Mutating a minibinder against an MI domain-containing protein

The target is an MI domain-containing protein from Mesangiospermae, possibly a single domain of it.

Target sequence: MNGKMAGIMFESVLSSLEDAVNDAPKAPEFLGRIFAKVVMEDMAPLRDIGRLLCEGGEEPGCLRESGLAADVLGNIFETIKLERGDTVLDEIRASSNLPLQDFRPLHPIKSKLDAFF

Starting binder sequence: MSIESIESFIKDVIELAIEIIAAYIKVKKDKDKKDKKKKKKKKKKKIKAAIKMIINFLKFLLNKLEKKPNPNSELIQAAIDTIKLLEKILKDN

Predicted starting complex, target first:
């Protein structure tokens, strides 16, 4: 299986995530851990995951406005930090060119991403 | 990919599957009002689409694990059981 198959799977999950979060509150945590492994195993670069989070959901921007994009991305960073350390995380973040401000929800909602600003 | 990495991957996908199954059960239990029936049907369709892709990913990971020596048999069985449950949900009306 290549990264294209994994991307299709994650688009489907992301499109349902906003509706499902009330009934599946741990889904962002598990999805973040899965995405982290995708990145750490070189199945897809973090930049591609960031694009999915920005463009995914029912419409582009939905996951950002709800705070779900920030939760998933924060769980990605936390997982990489725990498994590979701060140095590897910093290298992955630097190479991704992800502008973290683009993932911050418009309202002051706490998320796991807060620790990485 | 090492055996430990594949098995860790499978564990996380099983946990996501469990969360999605719980969400499906809650959607199915909601008492219908006519106004909400159309939204419930759309929500079930979206959850089933995610379930199909989770099944495919679990099967992909199991195929990779099968090629490794001495994989965790209990985890393999858990993944197989999870796939069977997910497939049962896909056949549910």
């Amino acid at each position: 299986m290549n990264g294209k198959m994994a991307g299709i799977m994650f688009e489907s999950v992301l499109s349902s995530l906003e509706d499902a979060v009330n009934d599946a509150p741990k889904a962002p945590e598990f999805l973040g851990r899965i995405f982290a492994k995708v990145v750490m195993e070189d199945m897809a670069p973090l930049r591609d995951i960031g694009r999915l989070l920005c463009e995914g959901g029912e419409e582009p921007g939905c996951l950002r406005e709800s705070g779900l994009a920030a939760d998933v991305l924060g769980n990605i960073f936390e997982t990489i930090k725990l498994e590979r350390g701060d140095t590897v995380l910093d290298e992955i973040r630097a190479s991704s060119n992800l502008p973290l401000q683009d993932f911050r929800p418009l309202h002051p909602i706490k998320s796991k991403l807060d620790a990485f600003f | 990919m090492s055996i430990e990495s594949i098995e860790s991957f499978i564990k996380d996908v099983i946990e996501l599957a469990i969360e999605i199954i719980a969400a499906y059960i809650k959607v199915k239990k909601d008492k219908d009002k006519k106004d909400k029936k159309k939204k419930k049907k759309k929500k079930k369709k979206k959850i089933k689409a995610a379930i199909k892709m989770i099944i495919n990913f679990l099967k992909f990971l199991l195929n990779k694990l099968e090629k490794k020596p001495n994989p965790n048999s209990e985890l393999i069985q858990a993944a197989i059981d999870t796939i069977k449950l997910l497939e049962k949900i896909l056949k549910d009306n």

All structures and outcomes here are computed, and none has been measured experimentally.

1. Q: The starting binder is the first parent sequence. Its Glu19, in helix 1, lies against target Ala24, Lys26 and Phe30 and hydrogen-bonds to the Lys26 backbone. What does E19L do? A: The candidate scores far below the parent sequence. Leucine keeps the same neighbours, but its side chain cannot hydrogen-bond, which suggests that this site needs a polar tip.

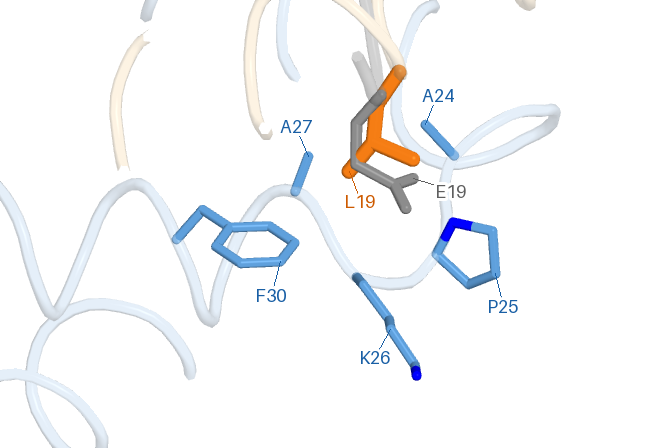
E19L near target Ala24, Lys26 and Phe30, with the old side chain gray, the new one orange and target residues blue. The close-ups each come from a single predicted structure, whose polar contacts are dashed; only those that persist from model to model count as bonds in the text.

2. Q: Binder Met1, in the terminal loop, rests on target Glu41, while Ala22 in helix 1 only grazes target Asp23. How do M1W and A22N fare together? A: They are predicted to be deleterious. Tryptophan settles on target Met43 instead, and asparagine remains marginal to the interface. The contacts do not show which mutation is responsible.

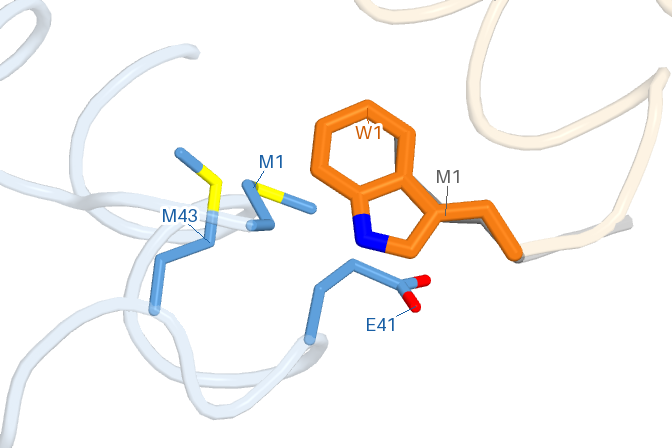
M1W with target Met1, Glu41 and Met43.

3. Q: Binder Phe9 in helix 1 meets target Lys37, Val38 and Met43, and Ile54 in helix 2 meets target Val13. What follows from F9I with I54G? A: The modelled interaction gets much weaker. Ile9 reaches only Lys37, and Gly54 has no lasting contact. Both mutations remove hydrophobic packing, and glycine may also loosen the helix, so either could be costly.

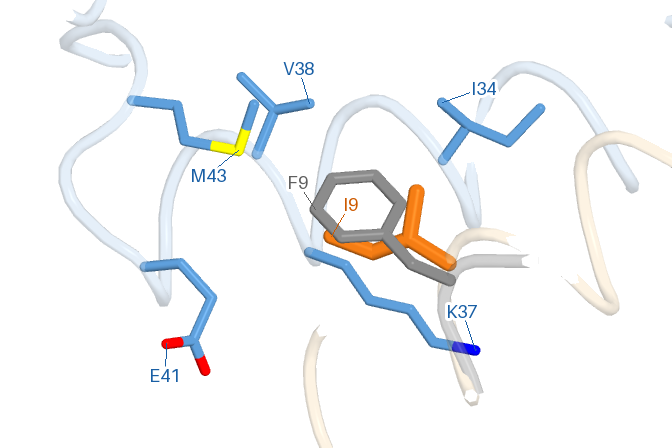
F9I with target Lys37, Val38 and Met43.

4. Q: E19D shortens the binder side chain bonded to the target Lys26 backbone, and F57I replaces a helix 2 ring lying on target Met9 and Met43. What is the result? A: This candidate falls far below the parent sequence, and no reliable binding arrangement emerges. Aspartate may be too short for the hydrogen bond, or isoleucine a poor substitute for the ring.

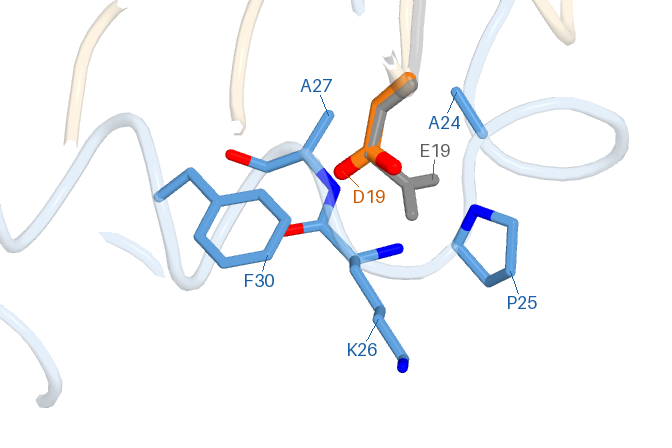
E19D laid onto the parent's pose, with target Ala24, Lys26 and Phe30.

5. Q: With binder Glu19 still bonded to target Lys26 and Phe57 still on target Met9 and Met43, what do E19Q and F57Y do? A: The pair is predicted to be beneficial, and both enter the parent sequence. Gln19 hydrogen-bonds to the backbone of target Ala27 as well as Lys26, while Tyr57 lies on target Met5, Ala6 and Met9. Glutamine keeps glutamate's reach and can both donate and accept hydrogen bonds, which plausibly suits exposed backbone. Tyrosine's wider coverage could matter just as much.

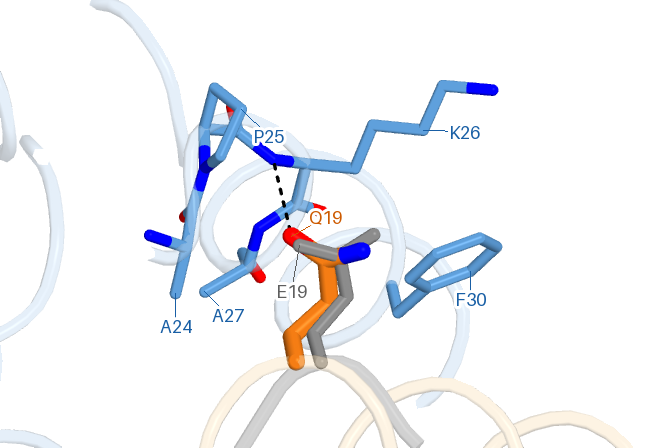
E19Q with target Ala24, Lys26, Ala27 and Phe30.

6. Q: Binder Met1 now only brushes target Asn2 and Met43, and binder Lys26 in helix 1 leans on target Asp23. What about M1K with K26R? A: The pair is predicted to be neutral, so the parent sequence stays. Lys1 rests on Met43 and Arg26 stays against Asp23. The chain end probably contributes little, and arginine preserves the positive charge beside the acid.

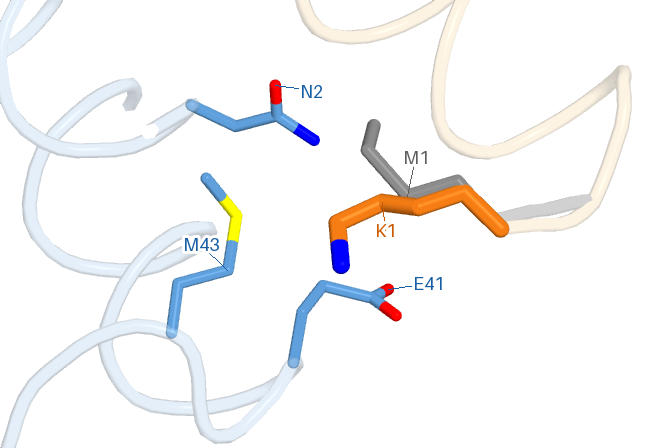
M1K with target Asn2, Glu41 and Met43.

7. Q: Binder Ala23, in helix 1, sits against target Ala20 and Asp23. What happens with A23E? A: The mutation is predicted to be strongly deleterious, leaving the binder without a dependable placement. Glutamate probably crowds a space suited to a methyl group, and its charge may also repel target Asp19 and Asp23.

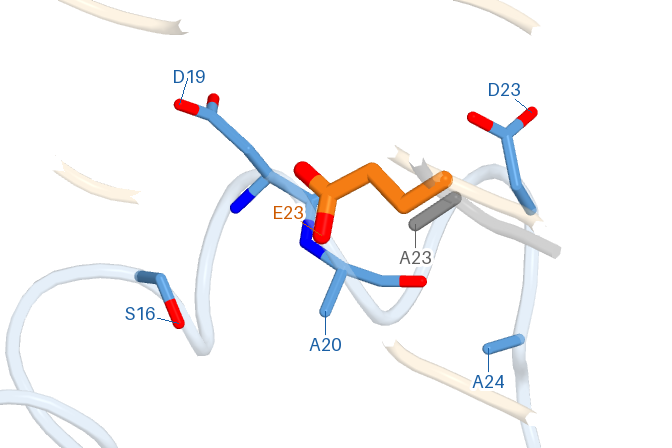
A23E with target Asp19, Ala20 and Asp23.

8. Q: Binder Glu15 in helix 1 lies on target Phe30, and binder Lys26 on target Asp23. How does E15G with K26R compare? A: The candidate scores about level with the parent sequence and is not kept. Gly15 hardly reaches Phe30, while Arg26 forms a salt bridge with Asp23. Either both changes matter little or a gain offsets a loss.

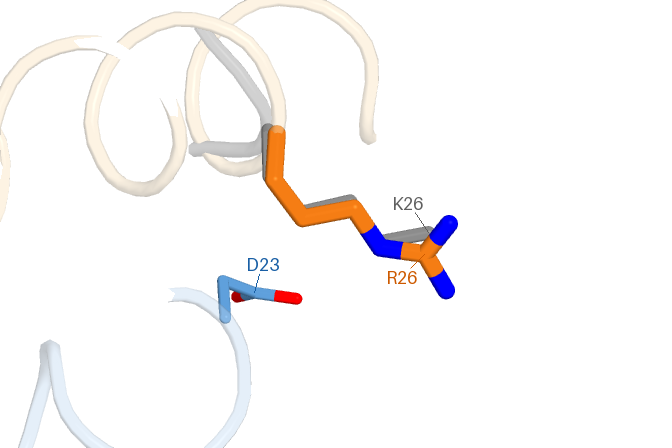
K26R with target Asp23.

9. Q: In helix 2, binder Ala50 touches target Val13, and Tyr57 covers target Met5, Ala6 and Met9. What comes of A50M with Y57A? A: The candidate is predicted to bind much more weakly. Met50 extends over target Val13, Ser16 and Ala20, but Ala57 only skims Met9, and binder helix 1 loses some packing. Losing the ring, wedging the surfaces apart with methionine, or both could explain the drop.

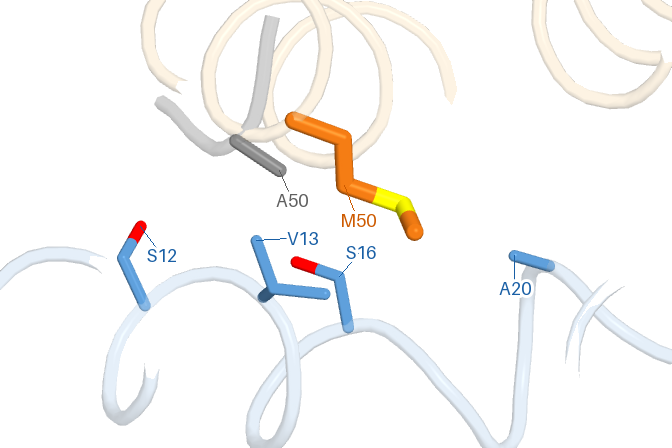
A50M with target Val13, Ser16 and Ala20.

10. Q: Binder Ala23 faces target Ala20 and Asp23, and Ile54 rests on target Met9 and Val13. What do A23R and I54K do? A: The candidate scores far lower, and its position on the target becomes uncertain. Lysine brings a charge onto a hydrophobic patch, which could be enough to explain this. Still, long residues of either charge at position 23 now appear in losing candidates, hinting that size matters there.

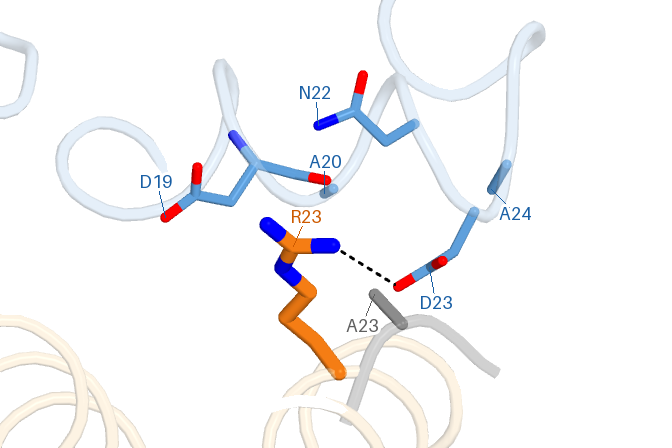
A23R with target Asp19, Ala20 and Asp23.

11. Q: Binder Ser8 in helix 1 touches target Lys37, and Tyr57 spans target Met5, Ala6 and Met9. What is the effect of S8D with Y57V? A: The modelled interaction weakens sharply. Asp8 scarcely meets Lys37 despite their opposite charges, and Val57 keeps only Met9. Binder Met53 and Ile54 also lose some packing. The missing ring is a likely cause, though aspartate may contribute.

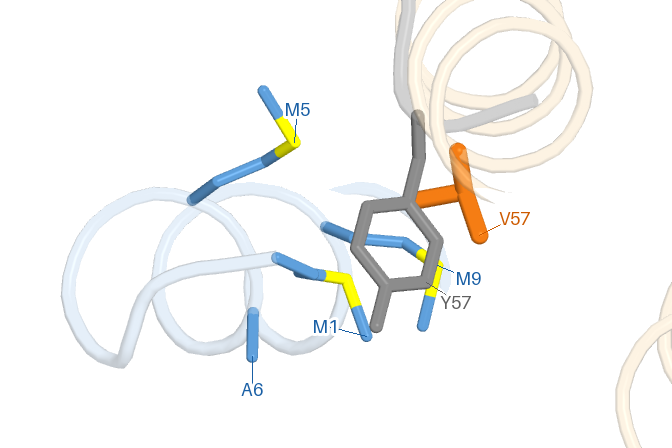
Y57V with target Met5, Ala6 and Met9.

12. Q: In helix 2, binder Ile47 just grazes target Ser16, and Phe60 lies on target Asn2 and Met5. How do I47F and F60E fare? A: The modelled interaction gets stronger, and both mutations join the parent sequence. Phe47 spreads across target Ser16, Asp19 and Ala20. Glu60 stays on Met5, which binder Asn56 now touches too. The new ring seems to cover unused surface, and glutamate may suit the interface's edge, but their contributions cannot be separated.

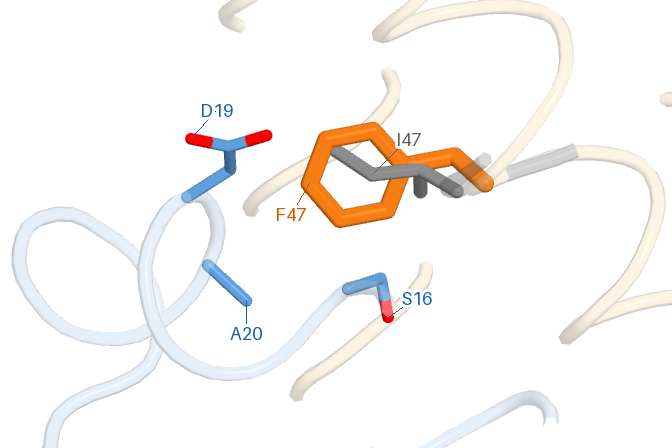
I47F with target Ser16, Asp19 and Ala20.

13. Q: Binder Asp12, in helix 1, lies against target Arg33 and Ile34 and makes salt bridges with Arg33 and Lys37. What does D12G do? A: It is predicted to be highly deleterious, and no trustworthy complex results. Glycine removes the charge that pairs with this basic patch and may destabilize the helix. Asp12 therefore looks like an anchor.

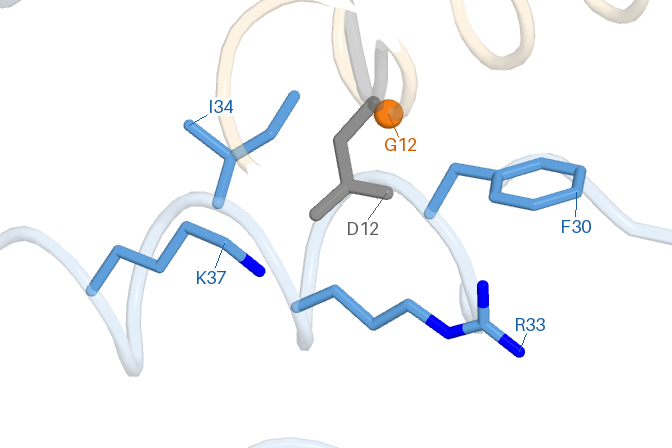
D12G laid onto the parent's pose, with target Arg33, Ile34 and Lys37.

14. Q: Binder Met1 has only a glancing contact with target Met43, while Tyr57 rests on target Met5, Ala6 and Met9. What about M1V with Y57Q? A: The candidate scores below the parent sequence. Val1 is equally peripheral. Gln57 touches target Met1 and Met9 but gives up Met5 and Ala6, and binder Asn56 also leaves Met5. A flexible amide probably covers this nonpolar patch less well than a ring, although the mutation is not tested alone.

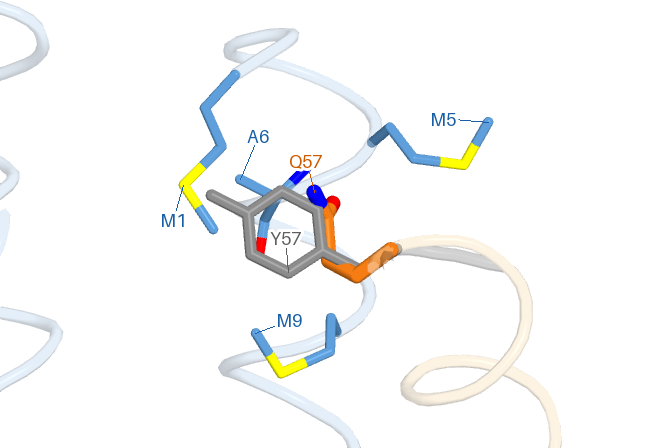
Y57Q with target Met1, Met5, Ala6 and Met9.

15. Q: Binder Met53, in helix 2, lies across target Ile8, Met9 and Ser12. What happens with M53G? A: The candidate is predicted to bind more tightly and becomes the parent sequence. Gly53 makes only faint contact with Met9, and nothing is gained elsewhere, so the contacts do not explain the improvement. Perhaps removing bulk lets the helices sit more comfortably together.

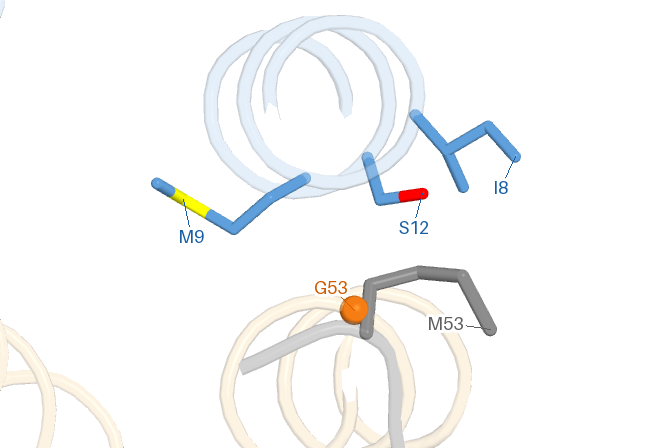
M53G with target Ile8, Met9 and Ser12.

16. Q: Binder Ala50 sits against target Ser12 and Val13. What does A50L do? A: The modelled interaction gets weaker. Leucine touches the same residues, and binder Lys46 gains a hydrogen bond to the target Ser15 backbone. However, binder Gln19 loses its hydrogen bond and packing with target Ala27, and binder Ala23 shifts from target Ala20 to Asp23. The added bulk probably nudges the binder out of position, which would also fit the A50M candidate.

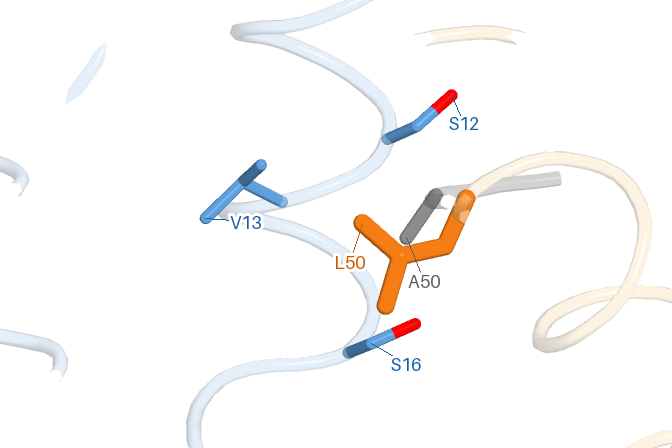
A50L with target Ser12, Val13 and Ser16.

17. Q: Binder Val13 in helix 1 meets target Ile34, and Ala50 meets target Ser12 and Val13. How does V13Q with A50L fare? A: It scores far below the parent sequence, with no convincing bound arrangement. Since A50L alone costs less, V13Q appears to add harm, probably by pushing a longer, polar side chain against hydrophobic Ile34.

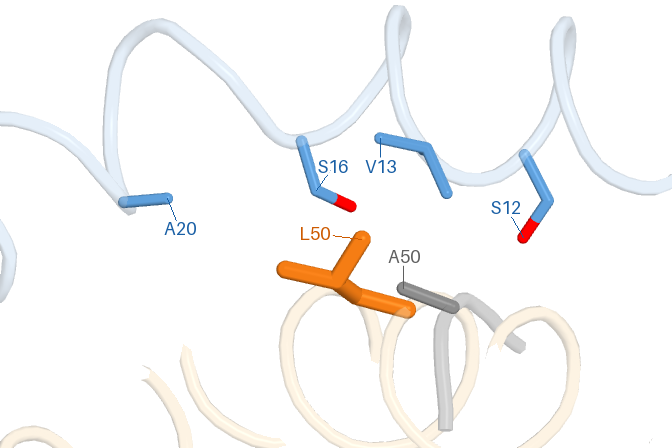
A50L with target Ser12, Val13, Ser16 and Ala20.

The best design is candidate 15, which carries E19Q, I47F, M53G, F57Y and F60E. It scores far above the starting binder, and its interface is predicted with confidence.

Final binder sequence: MSIESIESFIKDVIELAIQIIAAYIKVKKDKDKKDKKKKKKKKKKKFKAAIKGIINYLKELLNKLEKKPNPNSELIQAAIDTIKLLEKILKDN

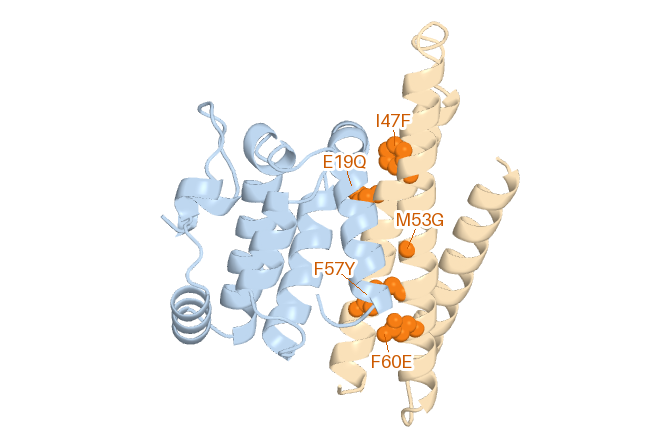
The final complex, with the target pale blue, the binder pale orange and side chains that differ from the start as orange spheres.

What does this target want from a binder? Along binder helix 1, the predictions favor hydrophobic Phe9, Val13 and Leu16 around target Ile34, with acidic Asp12 paired to target Arg33 and Lys37. Position 19 seems to need a polar side chain long enough to reach the target backbone at Lys26 and Ala27, as glutamine does.

Along binder helix 2, they favor Phe47 over target Ser16, Asp19 and Ala20, a hydrophobic residue at 54 against target Met9 and Val13, and Tyr57 over target Met5, Ala6 and Met9. These preferences come from paired mutations and are less certain individually. Binder Lys42 and Lys46 make salt bridges to the target's acidic residues in the model, but are untested.

The predictions also favor small side chains where the helices come close: alanine at binder positions 23 and 50, and glycine at 53. They argue against adding bulk there, removing Asp12, putting leucine at 19 and, more tentatively, giving up the ring at 57 or placing polar residues at 13 and 54.